Designing a nanobody against a Gordonia DUF222 domain-containing protein

The target was a DUF222 domain-containing protein from Gordonia, possibly a single domain of it: MTNVELPDNPLDLVRLQDEVAQKLAAVSLAGLSDRELLVASEVNERSNRRGVGVDARLFAEVSQRGAYRLAGSQMPGKYLEGQLRLSARARKQRTDAALSLSSLVAFSGEPLEPILPATATAVADGDLSLDHVAEIVDVIDAIP

The starting nanobody, numbered sequentially along its chain, was: EVQLVESGGGLVQAGGSLRLSCVASGITVSKSWLAWYRQPPGNERDWVATIYRGGTRYADSVKGRFTVSRDNAKNTLYLQMNSLEPEDTATYYCWDWQEDIWGQGTLVTVSS

Predicted structure:
């Protein structure tokens, strides 16, 4: 893979990601060989799975800082449904992921270990989808 | 209107057990990110344990001795403390991360 110089600023990174996604949505796939098409599918899936972790970190920060109030939302979950227009199911999944996978800030200001640290690592590596995370959370939640 | 009320603290001999309760109102315990903290006399508050859904984490100093659990019907969080040591002496607090709300605390004294 080519080593592309990337910005360090997180908002610049998210904007760049969106620019790449717009371009990718517009390009023809007809020039890819069958093998290249399979590689593209696999790479794109892994990239989407890494996004689960990015979403979790963003929403944890939005919740912790109360930033959702700038968007006119009274509660963090209302931000997801109202501003990001997630379904109730998607809101639950994104909330569970954020609160289970993120290193939330302790009272002392130090990061706490994620409640599901192995799952958090696998998500960061692009190995688990949001549906996988949701099933893990549901299984753990069912243990008496 | 969120409230957390701890209870169950007291004096116990080293090696003994206690169960602390944190009764919640204004939040739903089964859907909340909750933690136990403790403040030893003259010291800062230290993290003890967290629970979100069925997932739990514990500070190294309490692993294997303390268990966090909940009773959803009673909207209550528990901390079962076994094999207590004098170093466990502290005021214990429950904390709701989403609302940033603490209880009043319950004192645990472990005598040698």
């Amino acid at each position: 893979m080519t080593n592309v110089e990337l910005p360090d600023n997180p908002l610049d990174l998210v904007r760049l990601q969106d620019e790449v996604a717009q371009k990718l949505a517009a390009v023809s796939l007809a020039g890819l060989s069958d093998r290249e098409l399979l590689v593209a599918s696999e790479v794109n899936e892994r990239s989407n799975r890494r996004g689960v972790g990015v979403d979790a970190r963003l929403f944890a920060e939005v919740s912790q800082r109360g930033a959702y109030r700038l968007a006119g939302s009274q509660m963090p979950g209302k931000y997801l449904e109202g501003q990001l227009r997630l379904s109730a199911r998607a809101r639950k999944q994104r909330t569970d992921a954020a609160l289970s996978l993120s290193s939330l800030v302790a009272f002392s200001g130090e990061p706490l270990e994620p409640i599901l640290p192995a799952t958090a690592t696998a998500v960061a590596d692009g190995d688990l989808s949001l549906d996988h995370v949701a099933e893990i959370v549901d299984v753990i939640d069912a243990i008496p | 209107e969120v409230q957390l009320v701890e209870s169950g603290g007291g004096l116990v001999q080293a090696g003994g057990s206690l169960r602390l309760s944190c009764v919640a109102s204004g939040i739903t315990v089964s859907k909340s990110w909750l933690a136990w903290y403790r403040q030893p006399p003259g010291n800062e508050r230290d993290w003890v344990a967290t629970i979100y859904r069925g997932g739990t984490r514990y500070a190294d100093s309490v692993k294997g001795r303390f268990t966090v659990s909940r009773d959803n019907a009673k909207n209550t969080l528990y901390l079962q403390m076994n094999s207590l040591e004098p170093e466990d002496t502290a005021t214990y607090y429950c904390w709701d991360w989403q609302e940033d709300i603490w209880g009043q605390g319950t004192l645990v004294t472990v005598s040698s």

All structures and effects described here came from computer models, and none was tested in the laboratory.

The first design combined Trp33Phe/Tyr52Phe. The binder's Trp33, in CDR1, lay against target Leu99, Leu104, Leu112 and Ile115 and hydrogen-bonded to the Leu99 backbone. Its Tyr52, in CDR2, rested on target Asp96, Leu99 and Ile115 and hydrogen-bonded to Asp96. Predicted binding was much weaker, and the starting nanobody remained the working design. No reliable binding arrangement emerged. Phenylalanine keeps an aromatic ring but cannot make either side-chain hydrogen bond, so either loss might have mattered.

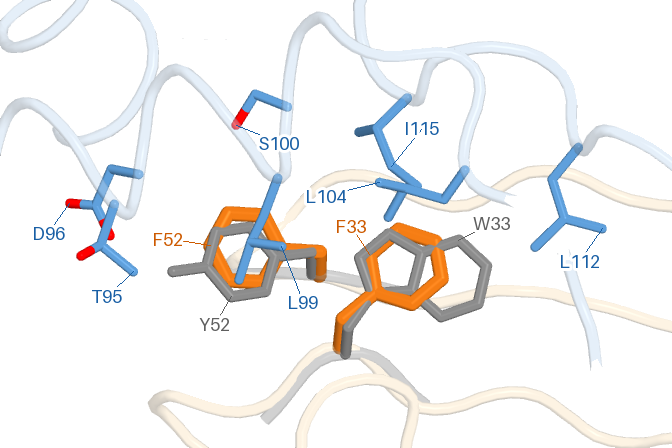
Trp33Phe/Tyr52Phe near target Asp96, Leu99, Leu104, Leu112 and Ile115, with old side chains in gray, new ones in orange and target residues in blue. Throughout, dashed lines are the polar contacts of just the one model drawn; the discussion ignores those that don't recur across predictions.

Tyr52Phe/Asp100Ser paired removal of the hydroxyl that bonded to target Asp96 with a change at the binder's Asp100, a CDR3 residue without steady target contact. This was predicted to impair binding severely, and the nanobody could not be placed with confidence. Since Asp100 had no lasting contact to lose, suspicion fell on the missing hydroxyl.

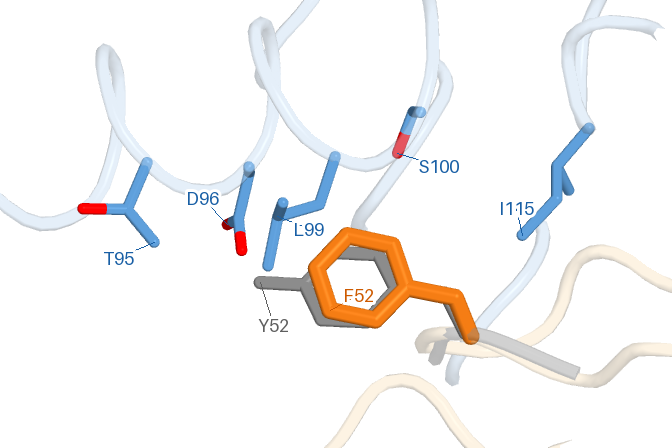
Tyr52Phe on the earlier pose, near target Asp96, Leu99 and Ile115.

Ile51Val/Tyr52Phe made the same change opposite target Asp96 and shortened the binder's neighboring Ile51, which only grazed target Ile115. Predicted affinity fell sharply, with no dependable model of the complex. Tyr52Phe had now fared badly with three different partners, suggesting that a ring alone was insufficient here. A carboxylate such as that of Asp96 is costly to cover without supplying a hydrogen-bond donor.

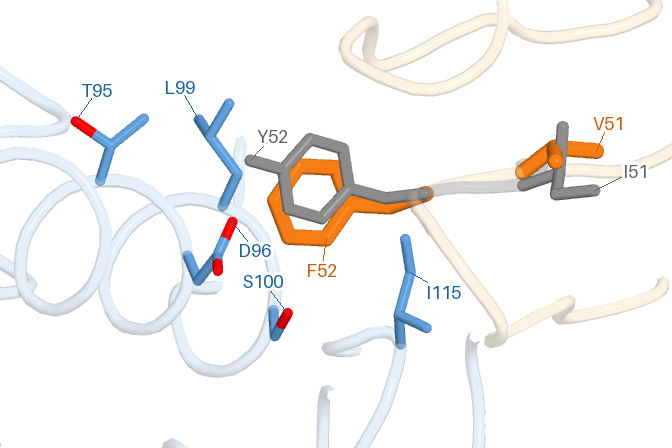
Ile51Val/Tyr52Phe on the earlier pose, near target Asp96, Leu99 and Ile115.

Tyr52Asn/Gly55Ser/Arg57Phe altered three CDR2 residues. Besides Tyr52, it replaced Gly55, which brushed target Ile115 and Ile140, and Arg57, which formed a salt bridge with target Glu113 and lay along Pro114, Ile115 and Pro117. The combination was expected to hurt greatly, and its position on the target was uncertain. Asparagine can donate a hydrogen bond but lacks tyrosine's reach and broad surface, although the other two changes could also have been responsible.

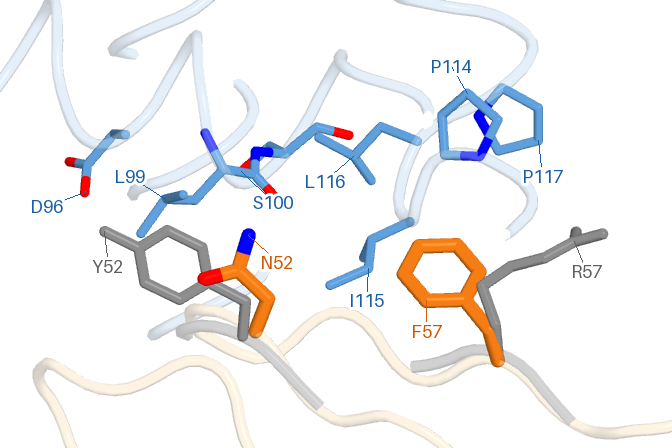
Tyr52Asn and Arg57Phe on the earlier pose, near target Asp96, Leu99, Pro114, Ile115 and Pro117.

Arg57Tyr/Glu99Gln replaced the binder's partner for target Glu113 and neutralized its CDR3 residue Glu99, which had marginal contact with target Met75. Predicted binding was far weaker, and no convincing complex formed in the model. A bulky, rigid ring at position 57 may have fitted poorly against the target's proline-rich loop, but its effect could not be separated from that of Glu99Gln.

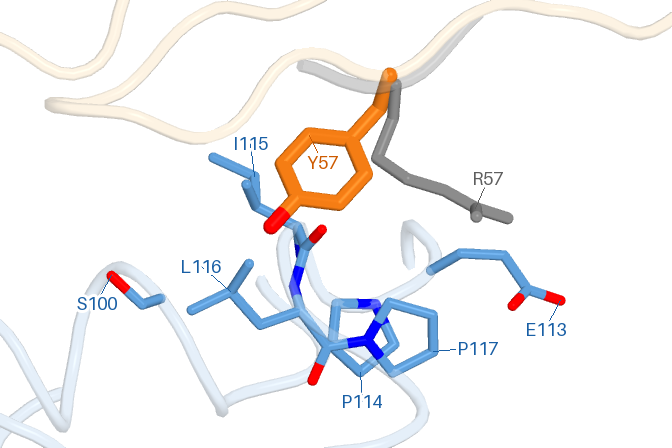
Arg57Tyr on the earlier pose, near target Glu113, Pro114, Ile115 and Pro117.

Ile51Met/Tyr52Asp changed the binder's light contact with target Ile115 and its ring against Asp96 and Leu99. Predicted affinity decreased greatly, leaving no trustworthy arrangement to inspect. In the original orientation, aspartate would have brought a negative charge toward target Asp96 while giving up nonpolar contact, a plausible double penalty.

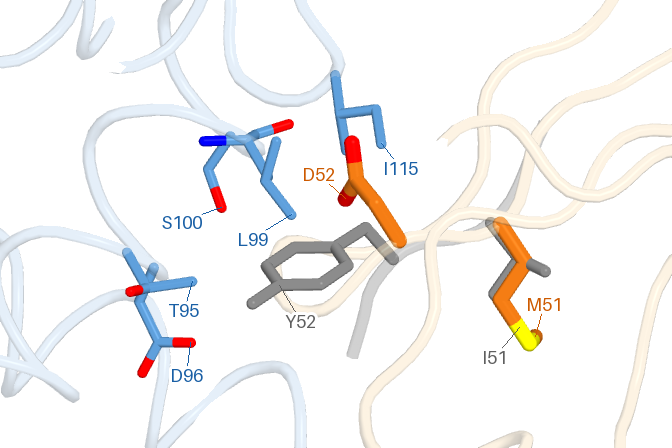
Ile51Met/Tyr52Asp on the earlier pose, near target Asp96, Leu99 and Ile115.

Trp33Phe/Ile51Val/Tyr52Phe trimmed three binder residues that all touched target Ile115, removing the hydrogen-bonding groups directed at Leu99 and Asp96. It was predicted to impair binding heavily, and the model found no secure placement. The result resembled those of the other Tyr52Phe designs, so it revealed little about the two accompanying changes.

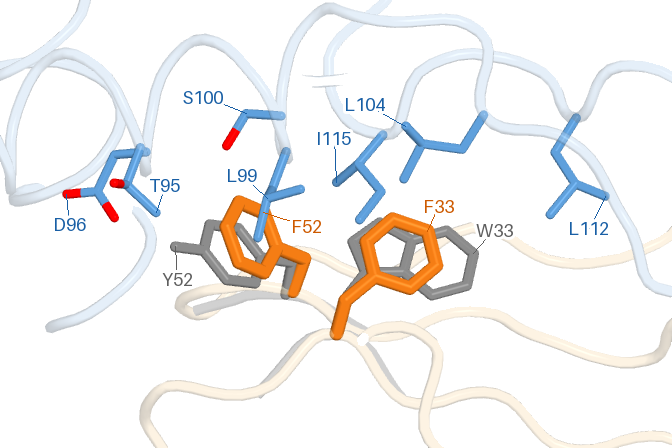
Trp33Phe and Tyr52Phe on the earlier pose, near target Asp96, Leu99, Leu104, Leu112 and Ile115.

Trp33Arg/Trp97Tyr/Gln98Arg involved both CDR1 and CDR3. The binder's Trp33 covered the target's leucine cluster, Trp97 lay against target Ser63, Gln64, Leu99 and Leu104, and Gln98 just reached Leu99. These changes were expected to hurt badly, and no clear binding mode remained. Placing a charge among leucines while shrinking a second ring on the same patch probably undermined the hydrophobic contact.

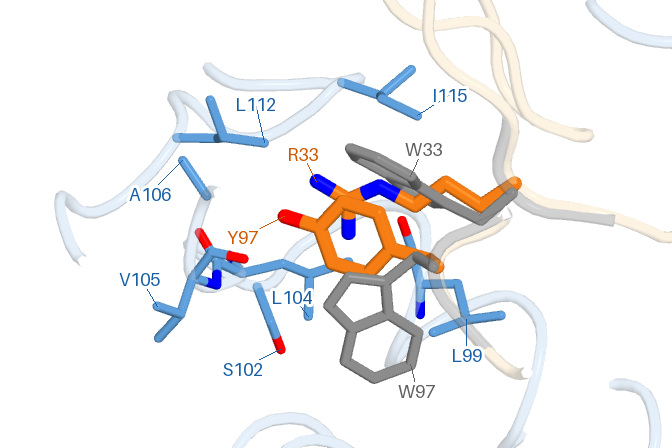
Trp33Arg and Trp97Tyr on the earlier pose, near target Leu99, Leu104, Leu112 and Ile115.

Thr50Gln/Tyr52Leu lengthened a CDR2 residue that skimmed target Leu112 and Ile115 and replaced the tyrosine bonded to Asp96. Predicted binding was weaker. The nanobody adopted a different pose, in which its Gln50 hydrogen-bonded to the backbone of target Ser63 and its Leu52 met target Leu99 and Leu104. Leucine offered nothing to Asp96, which may have encouraged the move, and the new contacts apparently did not compensate.

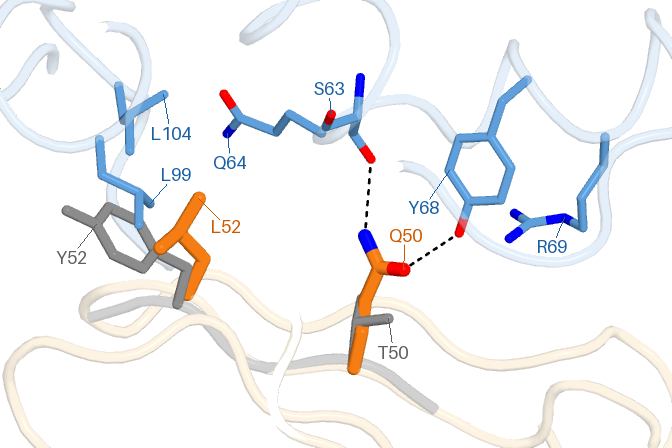
Thr50Gln/Tyr52Leu, with the old binder laid onto the new pose, near target Ser63, Gln64, Leu99 and Leu104.

Tyr52Asn/Arg53His changed both binder residues that engaged target Asp96. Arg53, in CDR2, formed a salt bridge with it and leaned on target Val137 and Asp141, while sitting near the like-charged Lys92. Predicted affinity dropped steeply, with no well-defined complex. Histidine is shorter and mostly neutral, so the pair may have left Asp96 without either partner.

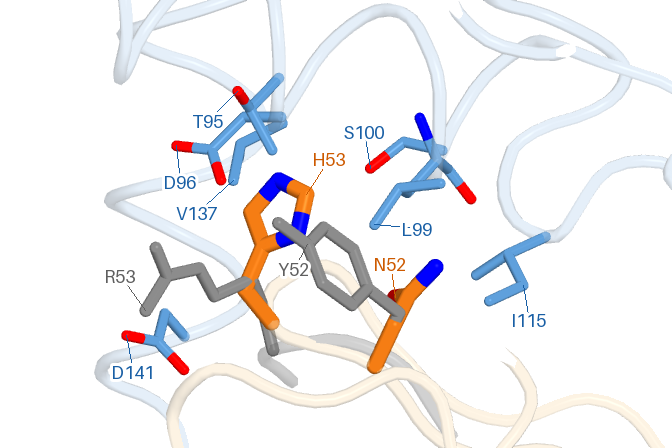
Tyr52Asn/Arg53His on the earlier pose, near target Asp96, Leu99, Val137 and Asp141.

Trp33Phe/Gly54Arg reduced the binder's ring on the leucine cluster and added a long side chain to CDR2 at Gly54, whose backbone hydrogen-bonded to target Asp141. Predicted binding was much weaker, and the docking was unreliable. Glycine permits close approach and backbone angles that other residues resist, so arginine may have disturbed this loop despite the attractive negative charge nearby.

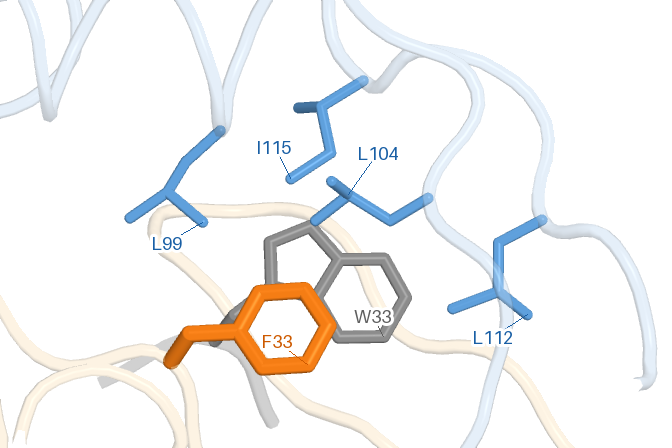
Trp33Phe near target Leu99, Leu104, Leu112 and Ile115.

Tyr52Gln/Thr56Pro replaced the binder's tyrosine at target Asp96 along with a CDR2 threonine that lightly touched Ile115. The pair was expected to hurt considerably and gave no credible pose. Glutamine could not reproduce the ring's flat surface, and proline may have distorted the loop.

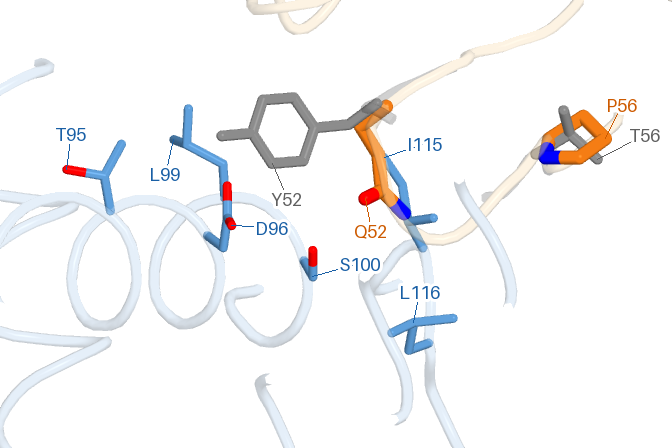
Tyr52Gln/Thr56Pro on the earlier pose, near target Asp96, Leu99 and Ile115.

Trp33Met/Glu99Gln put a flexible side chain in place of the binder's ring on the leucine cluster and altered its slight contact with target Met75. This was predicted to impair binding greatly, again without a settled arrangement. Methionine is hydrophobic but may have filled the site less well than a ring. Glu99Gln had also appeared in an earlier unfavorable design, however, and could have contributed.

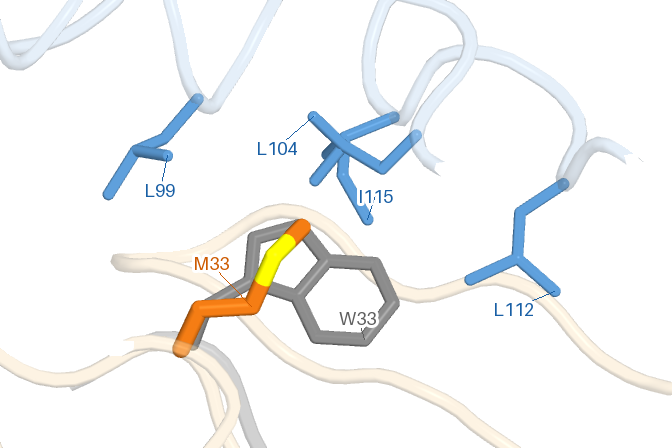
Trp33Met near target Leu99, Leu104, Leu112 and Ile115.

Ile51Val/Arg53Lys shortened the binder residue grazing target Ile115 and exchanged the positive side chain that paired with Asp96. Predicted affinity increased greatly, and this became the working design. Val51 still touched Ile115 only lightly. Lys53 kept the salt bridge, the contacts with Val137 and Asp141 and the proximity to Lys92, and added a hydrogen bond between its backbone and that of target Asp141. The binder's Gln98 gained a bond to the target's Ser63 backbone. Meanwhile, binder Tyr37 lost its hydrogen bond to Phe107, Gly54 its bond to Asp141, and Arg57 its contact with Pro114. Slimmer side chains may have let CDR2 settle better while preserving its charge, though this trade of contacts did not clearly explain so large a gain.

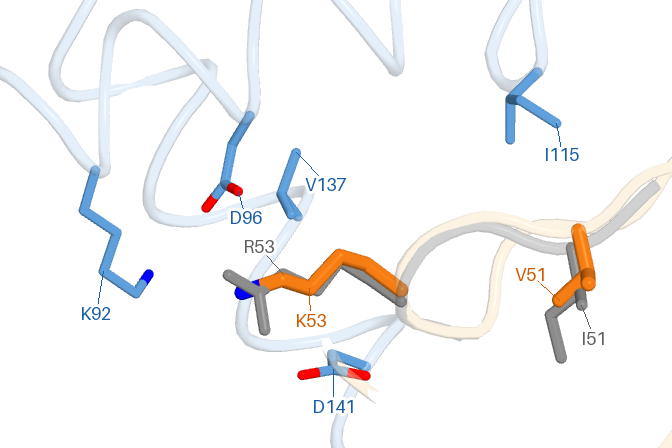
Ile51Val/Arg53Lys near target Lys92, Asp96, Ile115, Val137 and Asp141.

Lys31Asp/Trp33Phe/Asp100Ser was built on that design. The binder's Lys31, in CDR1, had no steady target contact, Trp33 still covered the leucine cluster and bonded to the Leu99 backbone, and Asp100 now brushed target Phe107. The combination was predicted to improve binding, and all three changes were carried forward. Phe33 retained target Leu104, Leu112 and Ile115 but gave up Leu99, while the other two positions stayed peripheral. The contacts did not account for the improvement. They did suggest that tryptophan's hydrogen bond was dispensable, at least in this background, pointing to Tyr52Phe and Gly54Arg as the likelier problems in the earlier Trp33Phe designs.

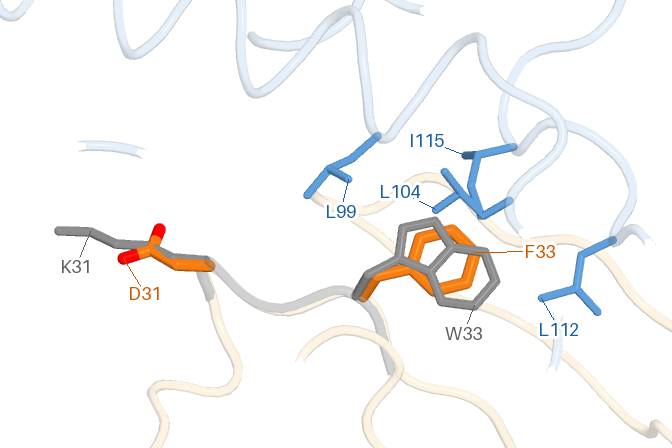
Lys31Asp and Trp33Phe, shown with target Leu99, Leu104, Leu112 and Ile115.

Thr56Val/Arg57Asn changed the binder's faint contact with target Ile115 and the arginine that paired with Glu113 and rested on Ile115 and Pro117. Predicted binding was stronger, and both changes joined the working design. Val56 remained a light contact, while Asn57 hydrogen-bonded to the backbones of target Glu113 and Pro114. Elsewhere, binder Lys53 reached Ile140, Gly54 made a backbone bond with Ile140, and framework Arg70 bonded to the Ile143 backbone. The salt bridge was therefore not essential. A small amide probably suited this loop's exposed backbone better than the rings tried earlier, though Val56 may have shared the credit.

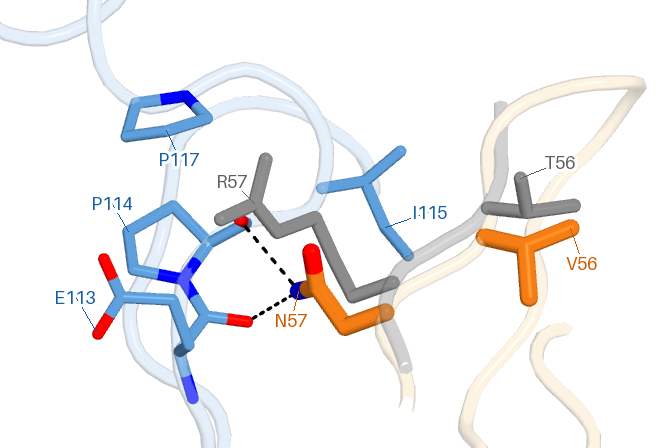
Thr56Val/Arg57Asn near target Glu113, Pro114, Ile115 and Pro117.

Phe33Gly/Gly55Ser removed the binder's ring from target Leu104, Leu112 and Ile115 and enlarged the glycine that skimmed Ile115 and Ile140. Predicted affinity decreased drastically, so neither change was kept. The complex could no longer be modelled reliably. Glycine at position 33 probably left a gap over the hydrophobic patch, and serine may also have crowded CDR2.

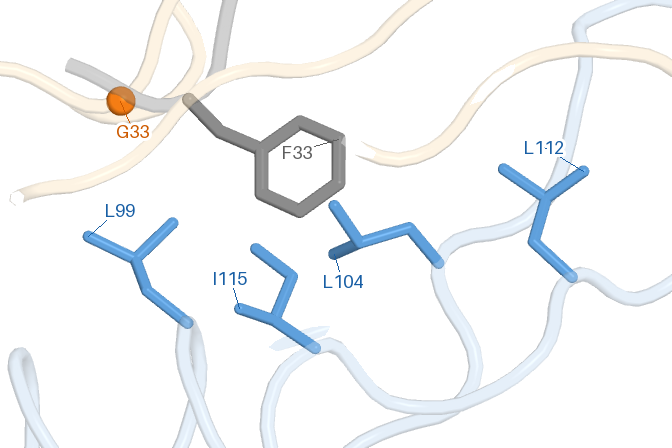
Phe33Gly near target Leu99, Leu104, Leu112 and Ile115.

The best design overall carried Lys31Asp/Trp33Phe/Ile51Val/Arg53Lys/Thr56Val/Arg57Asn/Asp100Ser. Its interface was modelled with confidence, and its predicted binding was much stronger than that of the starting nanobody.

Its sequence was: EVQLVESGGGLVQAGGSLRLSCVASGITVSDSFLAWYRQPPGNERDWVATVYKGGVNYADSVKGRFTVSRDNAKNTLYLQMNSLEPEDTATYYCWDWQESIWGQGTLVTVSS

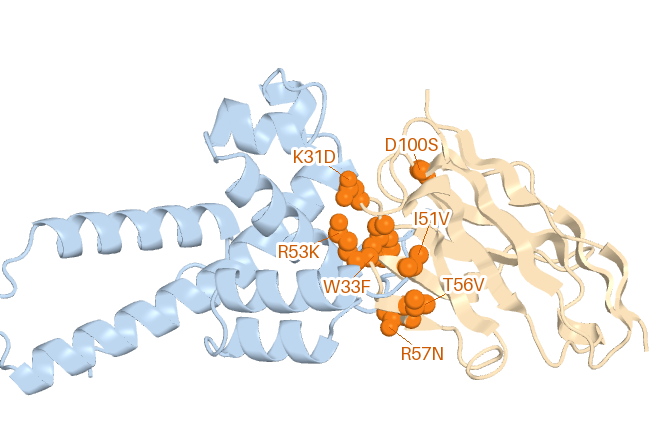
The whole final complex, with the target in pale blue, the binder in pale orange and side chains that differ from the start as orange spheres.

The predictions favored aromatic cover for the target's hydrophobic patch. The binder's Phe33 covered target Leu104, Leu112 and Ile115, and its Trp97 covered Leu99 and Leu104. Binder Tyr37, Trp95 and Trp102 gathered around target Phe107, although these three were never varied. Tyrosine was the clear preference at binder position 52, offering both a ring for Leu99 and Ile115 and a hydroxyl for Asp96. Every design that replaced it had weaker predicted binding, though each also carried other changes.

Around that core, the models favored lysine at binder position 53, which finally formed its salt bridge with target Asp141, as did binder Arg70. They also favored glycines at binder positions 54 and 55, close to target Ile140, and a small hydrogen-bonding side chain at 57 for the backbone of target Glu113 and Pro114. Valines were accommodated at 51 and 56. The changes to avoid, judging from the combinations tried, were replacing Tyr52, losing the ring at 33 or the positive charge at 53, adding side chains at 54 or 55, and placing a bulky aromatic at 57.